Client: My target is an Actinomycetes protein containing a putative restriction endonuclease domain: MSAVSTAKSPDVLGLPRGRPLTAADLERMPDDGHRYELIDGTLIVTPAPRIRHQDVVGGVHLALRAAVPSHLKVLLAPTDVVLADDTVLQPDLLVAPRDAFTERNLPTAPLLAVEILSPSTRSIDLILKRDRLARAGCRHYWVVDPDVPEVQAWTLDGDAYRETGHATGDDTLALEEPFAVTLTPSALLDD

My starting design is a 64-residue minibinder: MTVEELRERIIKKFKKVNPDLEVEVKDAYFDENGEPYAKVYVPDEGIVIYFDPEALKLFLNSPI

Predicted complex (target, then binder):
């Protein structure tokens, strides 16, 4: 049995041991520029994004907005996706039906979630978030690695994601779901 | 599995995805039911993960 440690803000707030954290525990987190997410009670604290991350968010946003059907809404983080009392995500981008939102959040799985990878968060996005979004019924999941650059896309097939697209560099990826979208990974960078 | 073995598995898993990542495992333990917990820091990046048992088991057992 290891000792309780005191370190960063969540730890200094006296977070409980031995139980899943909840959305109420998130309310106690500092407004310090970090992103605070919950997956089945696991707290994930990530830093403010790099400029390159923001460039890619902008590029994906333009591509989605140019193609999105009128009944769907495209949003950017921070937007809370509240899947359970112990699960609150903030995808970098999301697409969901316009009538699915409350005034403050999306209380159901989005149609599409997009994450922009960093070296330090790859395992989170590829293991924890991908699994949780699949379990929630999020039909489409994309990850973009700005450093390659690379786009990978998955679509839910039964209980698991099936890869439906993959491109690197200057190659063009034409996706048909959730709606027709063409992406070129290098064009997402505003270099 | 010992606490030290738990720590080693967590670090190896992060490094499998990113070999250059500096990972610190703090406050790793098993509760009275044998369920694993861990706090993971990536200090150069400012990342903190407070794993509960189900997420930790998923993370460690993933083929990725």
């Amino acid at each position: 049995m290891s000792a309780v440690s005191t370190a960063k803000s969540p730890d200094v707030l006296g977070l409980p041991r031995g139980r899943p954290l909840t959305a109420a525990d998130l309310e106690r987190m500092p407004d310090d520029g970090h992103r605070y997410e919950l997956i089945d009670g696991t707290l994930i604290v990530t830093p403010a994004p790099r400029i390159r991350h923001q460039d890619v968010v902008g590029g994906v946003h333009l591509a989605l907005r140019a193609a999105v059907p009128s009944h769907l809404k495209v949003l950017l983080a921070p937007t809370d996706v509240v899947l359970a009392d112990d699960t609150v995500l903030q995808p970098d981008l999301l697409v969901a039906p316009r009538d699915a939102f409350t005034e403050r959040n999306l209380p159901t799985a989005p149609l599409l979630a997009v994450e922009i990878l960093s070296p330090s968060t790859r395992s989170i996005d590829l293991i924890l978030k991908r699994d949780r979004l699949a379990r929630a019924g999020c039909r489409h999941y994309w990850v973009v690695d700005p450093d390659v650059p690379e786009v990978q896309a998955w679509t839910l097939d039964g209980d698991a994601y099936r890869e439906t697209g993959h491109a690197t560099g200057d190659d063009t990826l034409a996706l048909e779901e959730p709606f027709a979208v063409t992406l070129t990974p290098s064009a997402l960078l505003d270099d | 599995m010992t606490v030290e073995e738990l720590r080693e598995r967590i670090i190896k898993k992060f490094k499998k995805v990113n070999p250059d990542l500096e990972v610190e495992v703090k406050d790793a333990y098993f509760d009275e039911n044998g369920e694993p917990y861990a706090k993971v820091y990536v200090p150069d990046e400012g990342i903190v993960i407070y794993f509960d048992p189900e997420a930790l088991k998923l993370f460690l057992n993933s083929p990725i």

How does it sit?

Consultant: All structures and outcomes here are computed, so real binding may differ. Residues are the binder's unless I call them the target's. The binder's third strand pairs with a target strand, V48 and Y50 making backbone hydrogen bonds to target V45 and L43. I49, F59 and I64 lie against the target helix bearing I124 and I127, while N18, L21 and E45 meet the target loop at P119 and S120.

Client: Is I to N at position 49 an upgrade?

Consultant: No, it is predicted to be a large downgrade. I49 rests against target I124, whereas asparagine only grazes that residue and the target strand. Y50 gains hydrogen bonds, but a polar amide probably suits this greasy spot poorly.

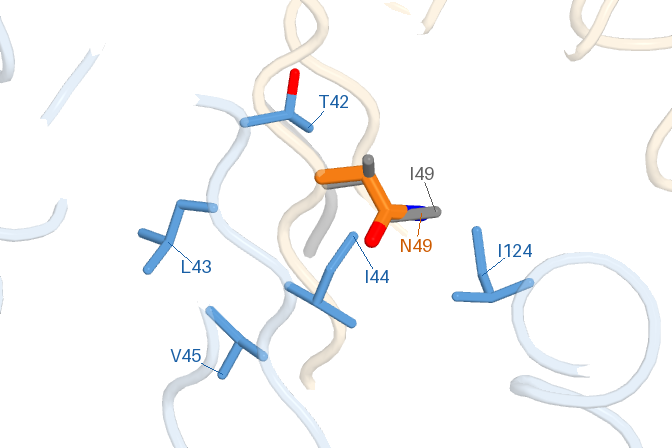
I to N at position 49, with the old side chain gray, the new one orange, and target residues including L43, I44, V45 and I124 blue. Dashes in these pictures mark polar contacts in a single prediction; the description keeps to bonds found in a majority of the models.

Client: Where does the mutant with L to N at position 21 and Y to F at position 50 stand?

Consultant: Level in predicted binding with the parent sequence, meaning the best design so far. Position 21 loses most of its contact with target S120. F50 keeps the strand pairing and packing, and adds target L13. Both mutations may be harmless, or they may cancel.

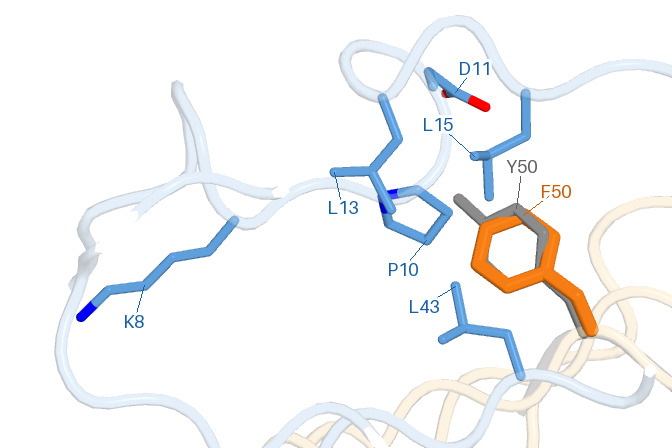
Y to F at position 50, with target P10, L13, L15 and L43.

Client: How does I to F at position 64 stack up?

Consultant: Behind the parent sequence, as modelled. Both side chains lie against target L126 and I127, so the contacts don't explain the drop. A rigid ring may fit less comfortably there.

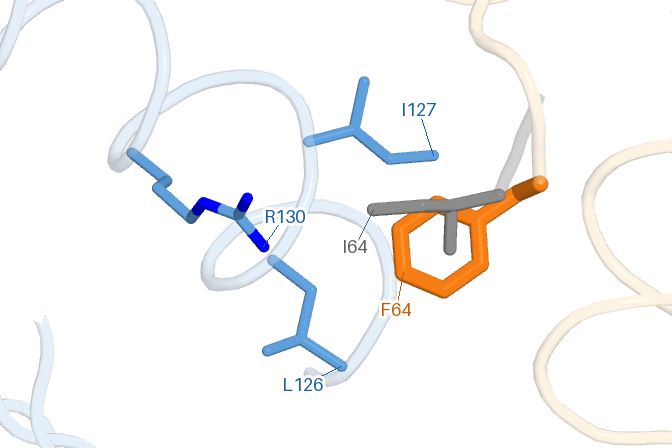
I to F at position 64, with target L126, I127 and R130.

Client: Would Y to Q at position 29 make a stronger or weaker binder?

Consultant: Neither; expected binding is comparable. Glutamine gives up the ring's contact with target R17, and K39 ends up near that like-charged arginine. The ring's packing seems dispensable.

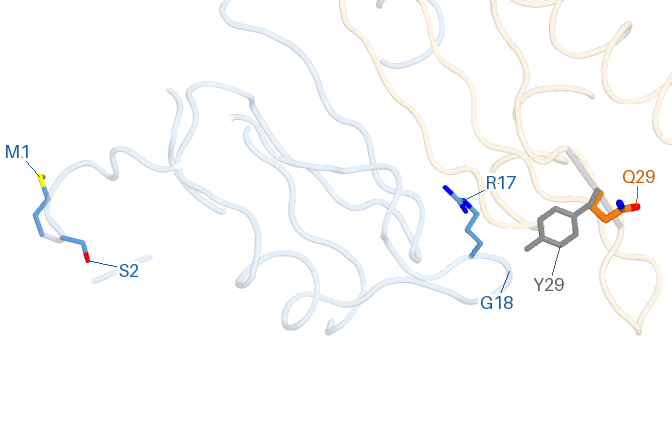
Y to Q at position 29, with target R17 and G18.

Client: Does I to V at position 47 make the binder stick better?

Consultant: Yes, predicted binding improves, and this mutant becomes the parent sequence. Valine keeps target T46 and trades target S120 for T121, while A55 gains target L128. A smaller branched side chain may let the binder settle more snugly.

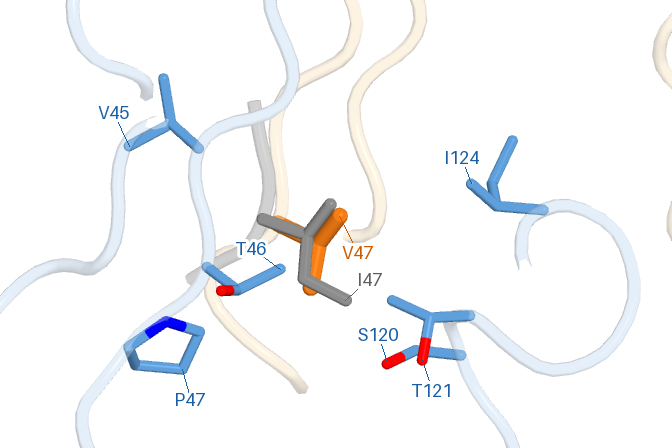
I to V at position 47, with target T46, S120 and T121.

Client: Predict which way F to N at position 51 shifts affinity.

Consultant: Downward; affinity is expected to drop. F51 only brushes target T42, I124 and L128. Asparagine hydrogen-bonds to the backbone of target R19, but the binder shifts, losing V47's packing and V48's pairing with target V45. The ring may brace the strand in position.

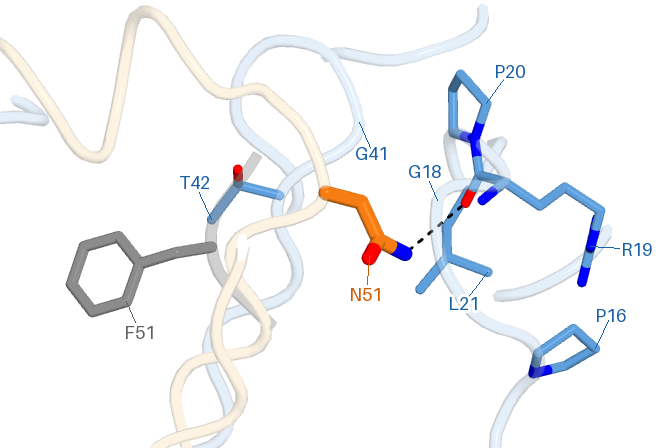
F to N at position 51, with the old binder laid onto the new pose near target R19, P20 and T42.

Client: Is V to W at position 47, with A to T at position 55, an upgrade?

Consultant: No, a predicted downgrade. Tryptophan reaches target P47 and I124 and hydrogen-bonds to target S120, while threonine adds hydrogen bonds to target I39 and T42. These added contacts don't explain the loss. Crowding is possible, but neither mutation can be blamed alone.

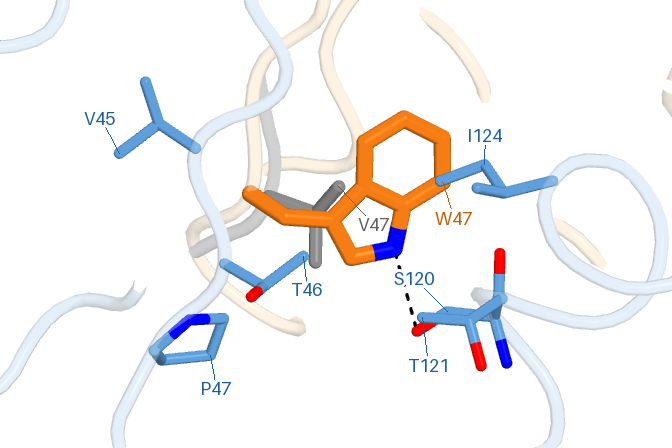
V to W at position 47, with target T46, P47, S120 and I124.

Client: Where does F to T at position 59 stand against the parent sequence?

Consultant: Far behind, by prediction. F59 covers target S123 and I127, and with threonine the binder cannot be placed reliably. A short polar side chain probably cannot replace the ring against that helix.

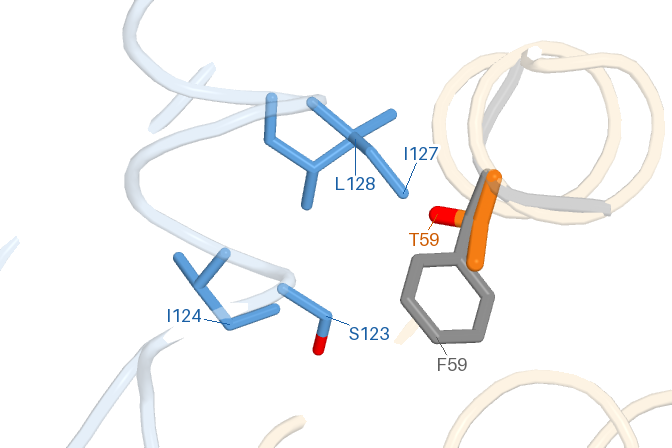
F to T at position 59, laid onto the earlier pose beside target S123, I124, I127 and L128.

Client: How does V to Y at position 17, with E to L at position 45, stack up?

Consultant: Far behind in computed binding. Tyrosine keeps target R122 but loses target S123, leucine still meets target S120, and A55 leaves target L128. Either bulk at 17 or a greasy residue beside a polar loop could be responsible.

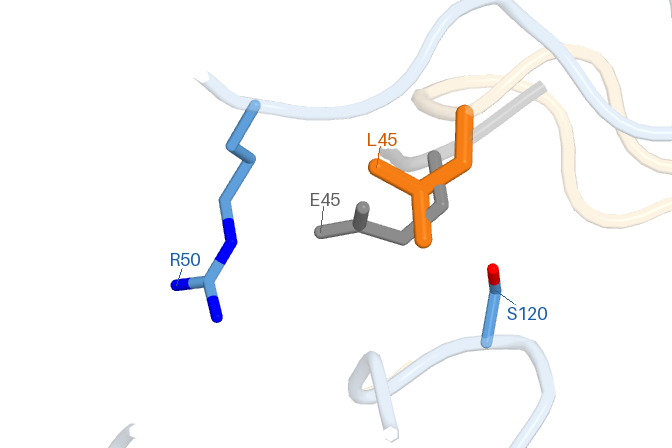
E to L at position 45, with target R50 and S120.

Client: Would Y to F at position 41, with V to I at position 47, be stronger or weaker?

Consultant: Weaker, the prediction says. Position 41 lets go of target A7. Isoleucine adds target S120, but A55 loses target L128. That fits the earlier preference for valine, though the missing hydroxyl at 41 may contribute.

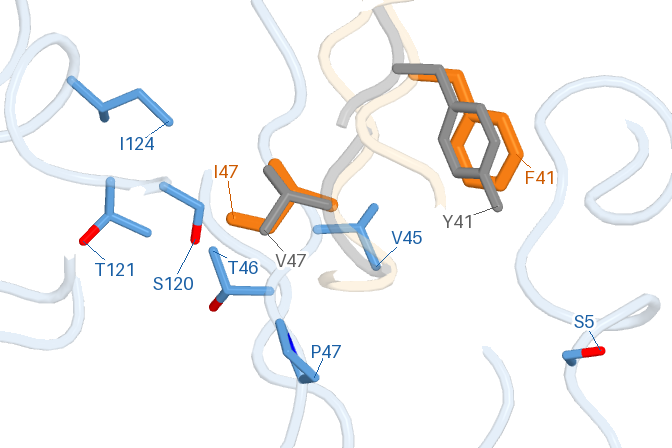
V to I at position 47 and Y to F at position 41, with target S5, T46, S120 and T121.

Client: Does I to L at position 64 improve the grip?

Consultant: No, modelled binding stays roughly where it is. Leucine keeps target L126 and I127. This patch seems to accept either aliphatic shape more readily than phenylalanine.

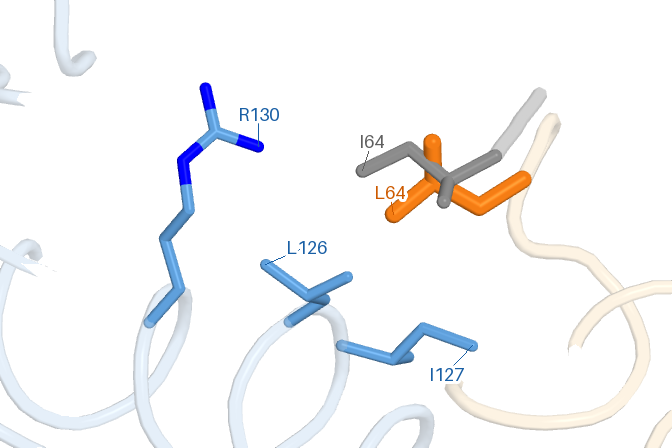
I to L at position 64, with target L126, I127 and R130.

Client: Which way does D to N at position 52 move affinity?

Consultant: Neither way, as predicted. Asparagine retains the hydrogen bonds to target T42 and adds the backbone of target D40. Elsewhere, V17 loses target S123 and N18 loses target P119. Removing the charge alone appears to bring little.

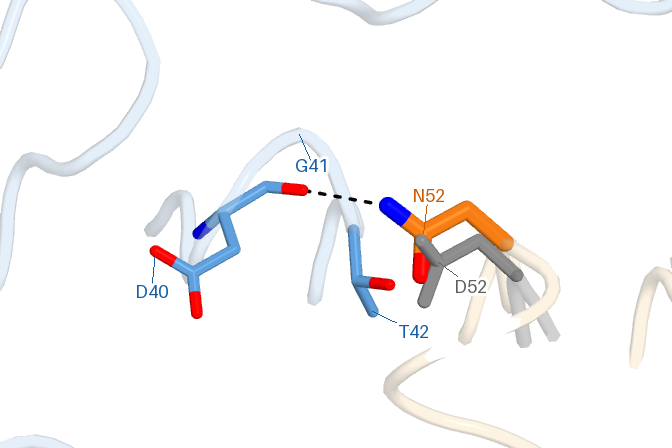
D to N at position 52, with target D40, G41 and T42.

Client: Is F to N at position 59 an upgrade?

Consultant: No, a large downgrade is expected. The ring that lies on target S123 and I127 is gone, and no dependable bound arrangement emerges. As with threonine, this suggests a need for a large hydrophobic side chain.

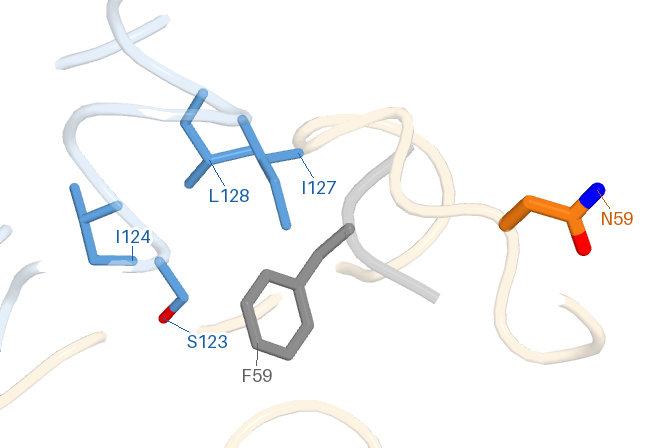
F to N at position 59, laid onto the earlier pose beside target S123, I124, I127 and L128.

Client: Where does N to T at position 18 stand?

Consultant: Ahead in predicted binding, so it is carried forward. A hydrogen bond to the backbone of target P119 gives way to packing against that proline, whose nonpolar ring may suit threonine's methyl group. F59 also gains target L128, while I64 loses target L126.

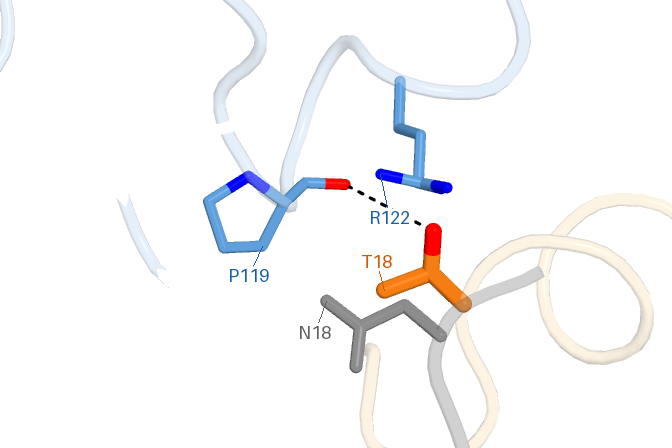
N to T at position 18, with target P119 and R122.

Client: How does K to E at position 39, with E to K at position 54, compare?

Consultant: It is predicted to come out ahead, and both mutations enter the parent sequence. Position 39 swaps a salt bridge with target D11 for contact with target P10. Position 54, previously without a steady partner, now meets target D40. Lysine may suit that acidic residue despite the nearby target R135, but this pair alone cannot assign credit.

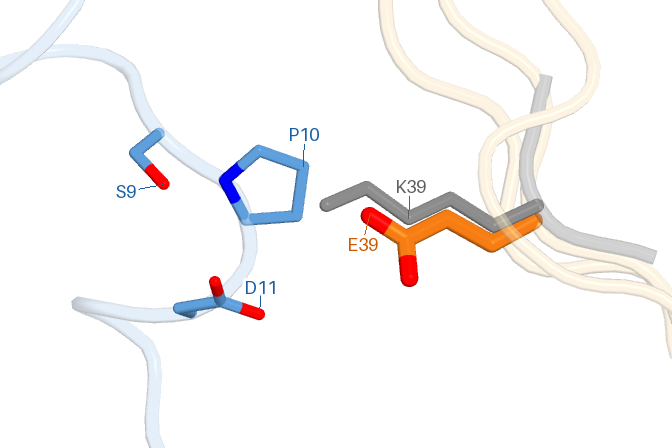
K to E at position 39, with target S9, P10 and D11.

Client: Would E to K at position 39 then be stronger or weaker?

Consultant: Neither; computed binding is comparable, and E39 stays. The salt bridge with target D11 returns, while Y29 and E45 lose hydrogen bonds to target G18 and S118. Since either charge serves here, the preceding gain probably comes from K54.

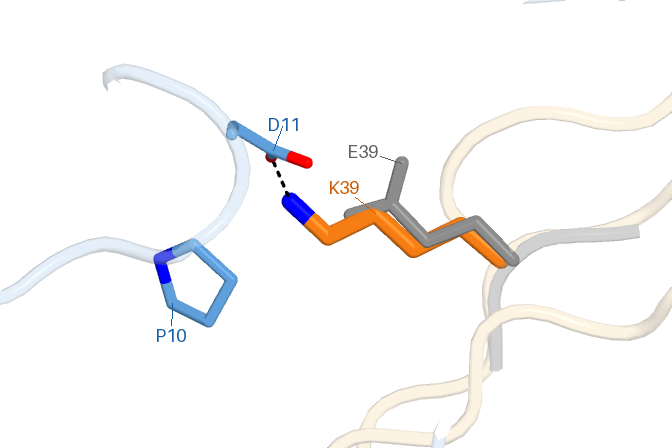
E to K at position 39, with target P10 and D11.

Client: Does D to A at position 52 make it stick better?

Consultant: Yes, predicted binding improves, and alanine is kept. In this parent sequence, D52 touches target P20, G41 and T42, hydrogen-bonding only through its backbone. Alanine preserves that bond to target T42 and the packing against target P20 and G41, while Y29 settles against target G18. Given asparagine's neutral result, small size or nonpolar character probably matters more than losing the charge.

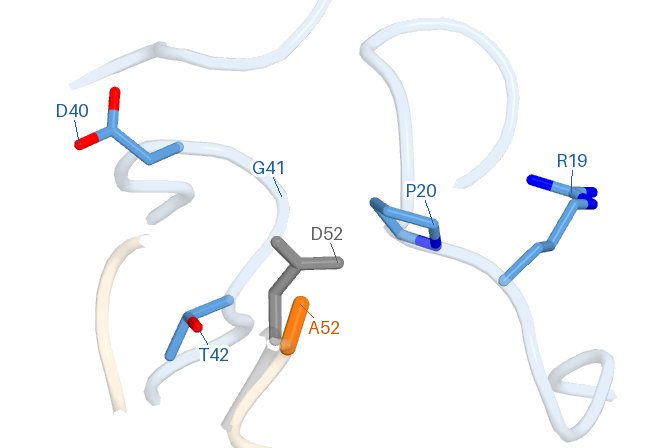
D to A at position 52, with target P20, D40, G41 and T42.

Client: Predict the direction for Y to F at position 50 on its own.

Consultant: Neither direction; expected affinity is about unchanged, so tyrosine stays. Phenylalanine loses the hydrogen bond to target K8 but keeps target P10, L13, L15 and L43. D44 and E45 also lose contacts with target R50. The ring seems to matter more than its hydroxyl.

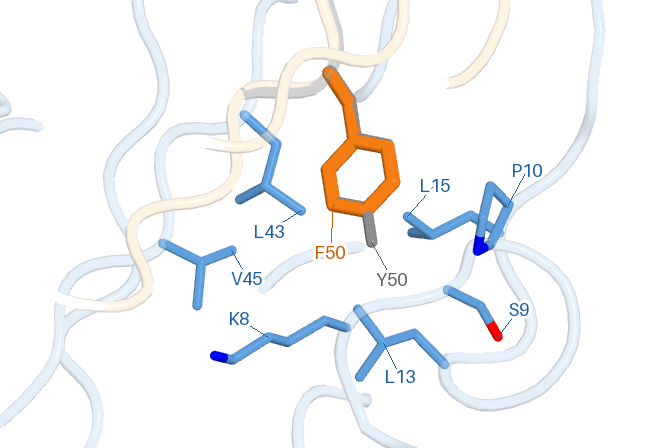
Y to F at position 50, with target K8, P10, L13, L15 and L43.

Client: Which design is best overall?

Consultant: The one carrying T18, E39, V47, A52 and K54. It has a confidently modelled interface and is predicted to bind far better than the start: MTVEELRERIIKKFKKVTPDLEVEVKDAYFDENGEPYAEVYVPDEGVVIYFAPKALKLFLNSPI

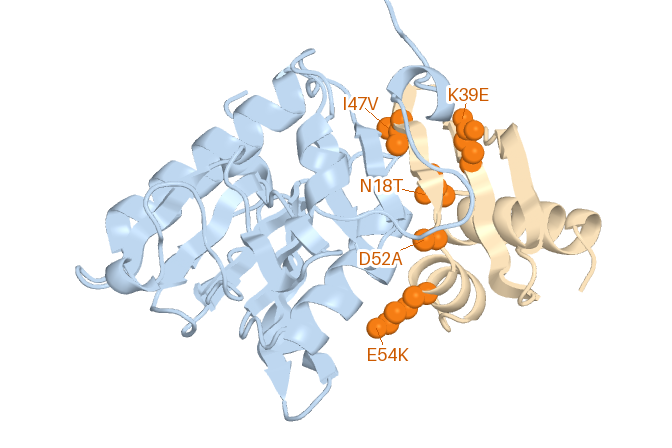
The whole final complex, with the target pale blue, the binder pale orange, and side chains that differ from the start as orange spheres.

Client: What does this target want from a binder?

Consultant: The predictions favor a strand paired with target L43 and V45, backed by hydrophobic side chains: I49 against target I124, F59 against target I127 and L128, and F51 as a likely brace. They prefer compact residues nearby, with valine at 47, alanine at 52 and threonine at 18, and probably lysine at 54 beside target D40. Position 50 accepts tyrosine or phenylalanine, 64 isoleucine or leucine, and 39 either charge.

They argue against small polar residues at 49, 51 and 59, and against phenylalanine at 64. Extra bulk at 17, 47 or 55 and leucine at 45 are also suspect, though that evidence comes mostly from paired mutations. Added hydrogen bonds are not expected to make up for lost hydrophobic packing or strand pairing.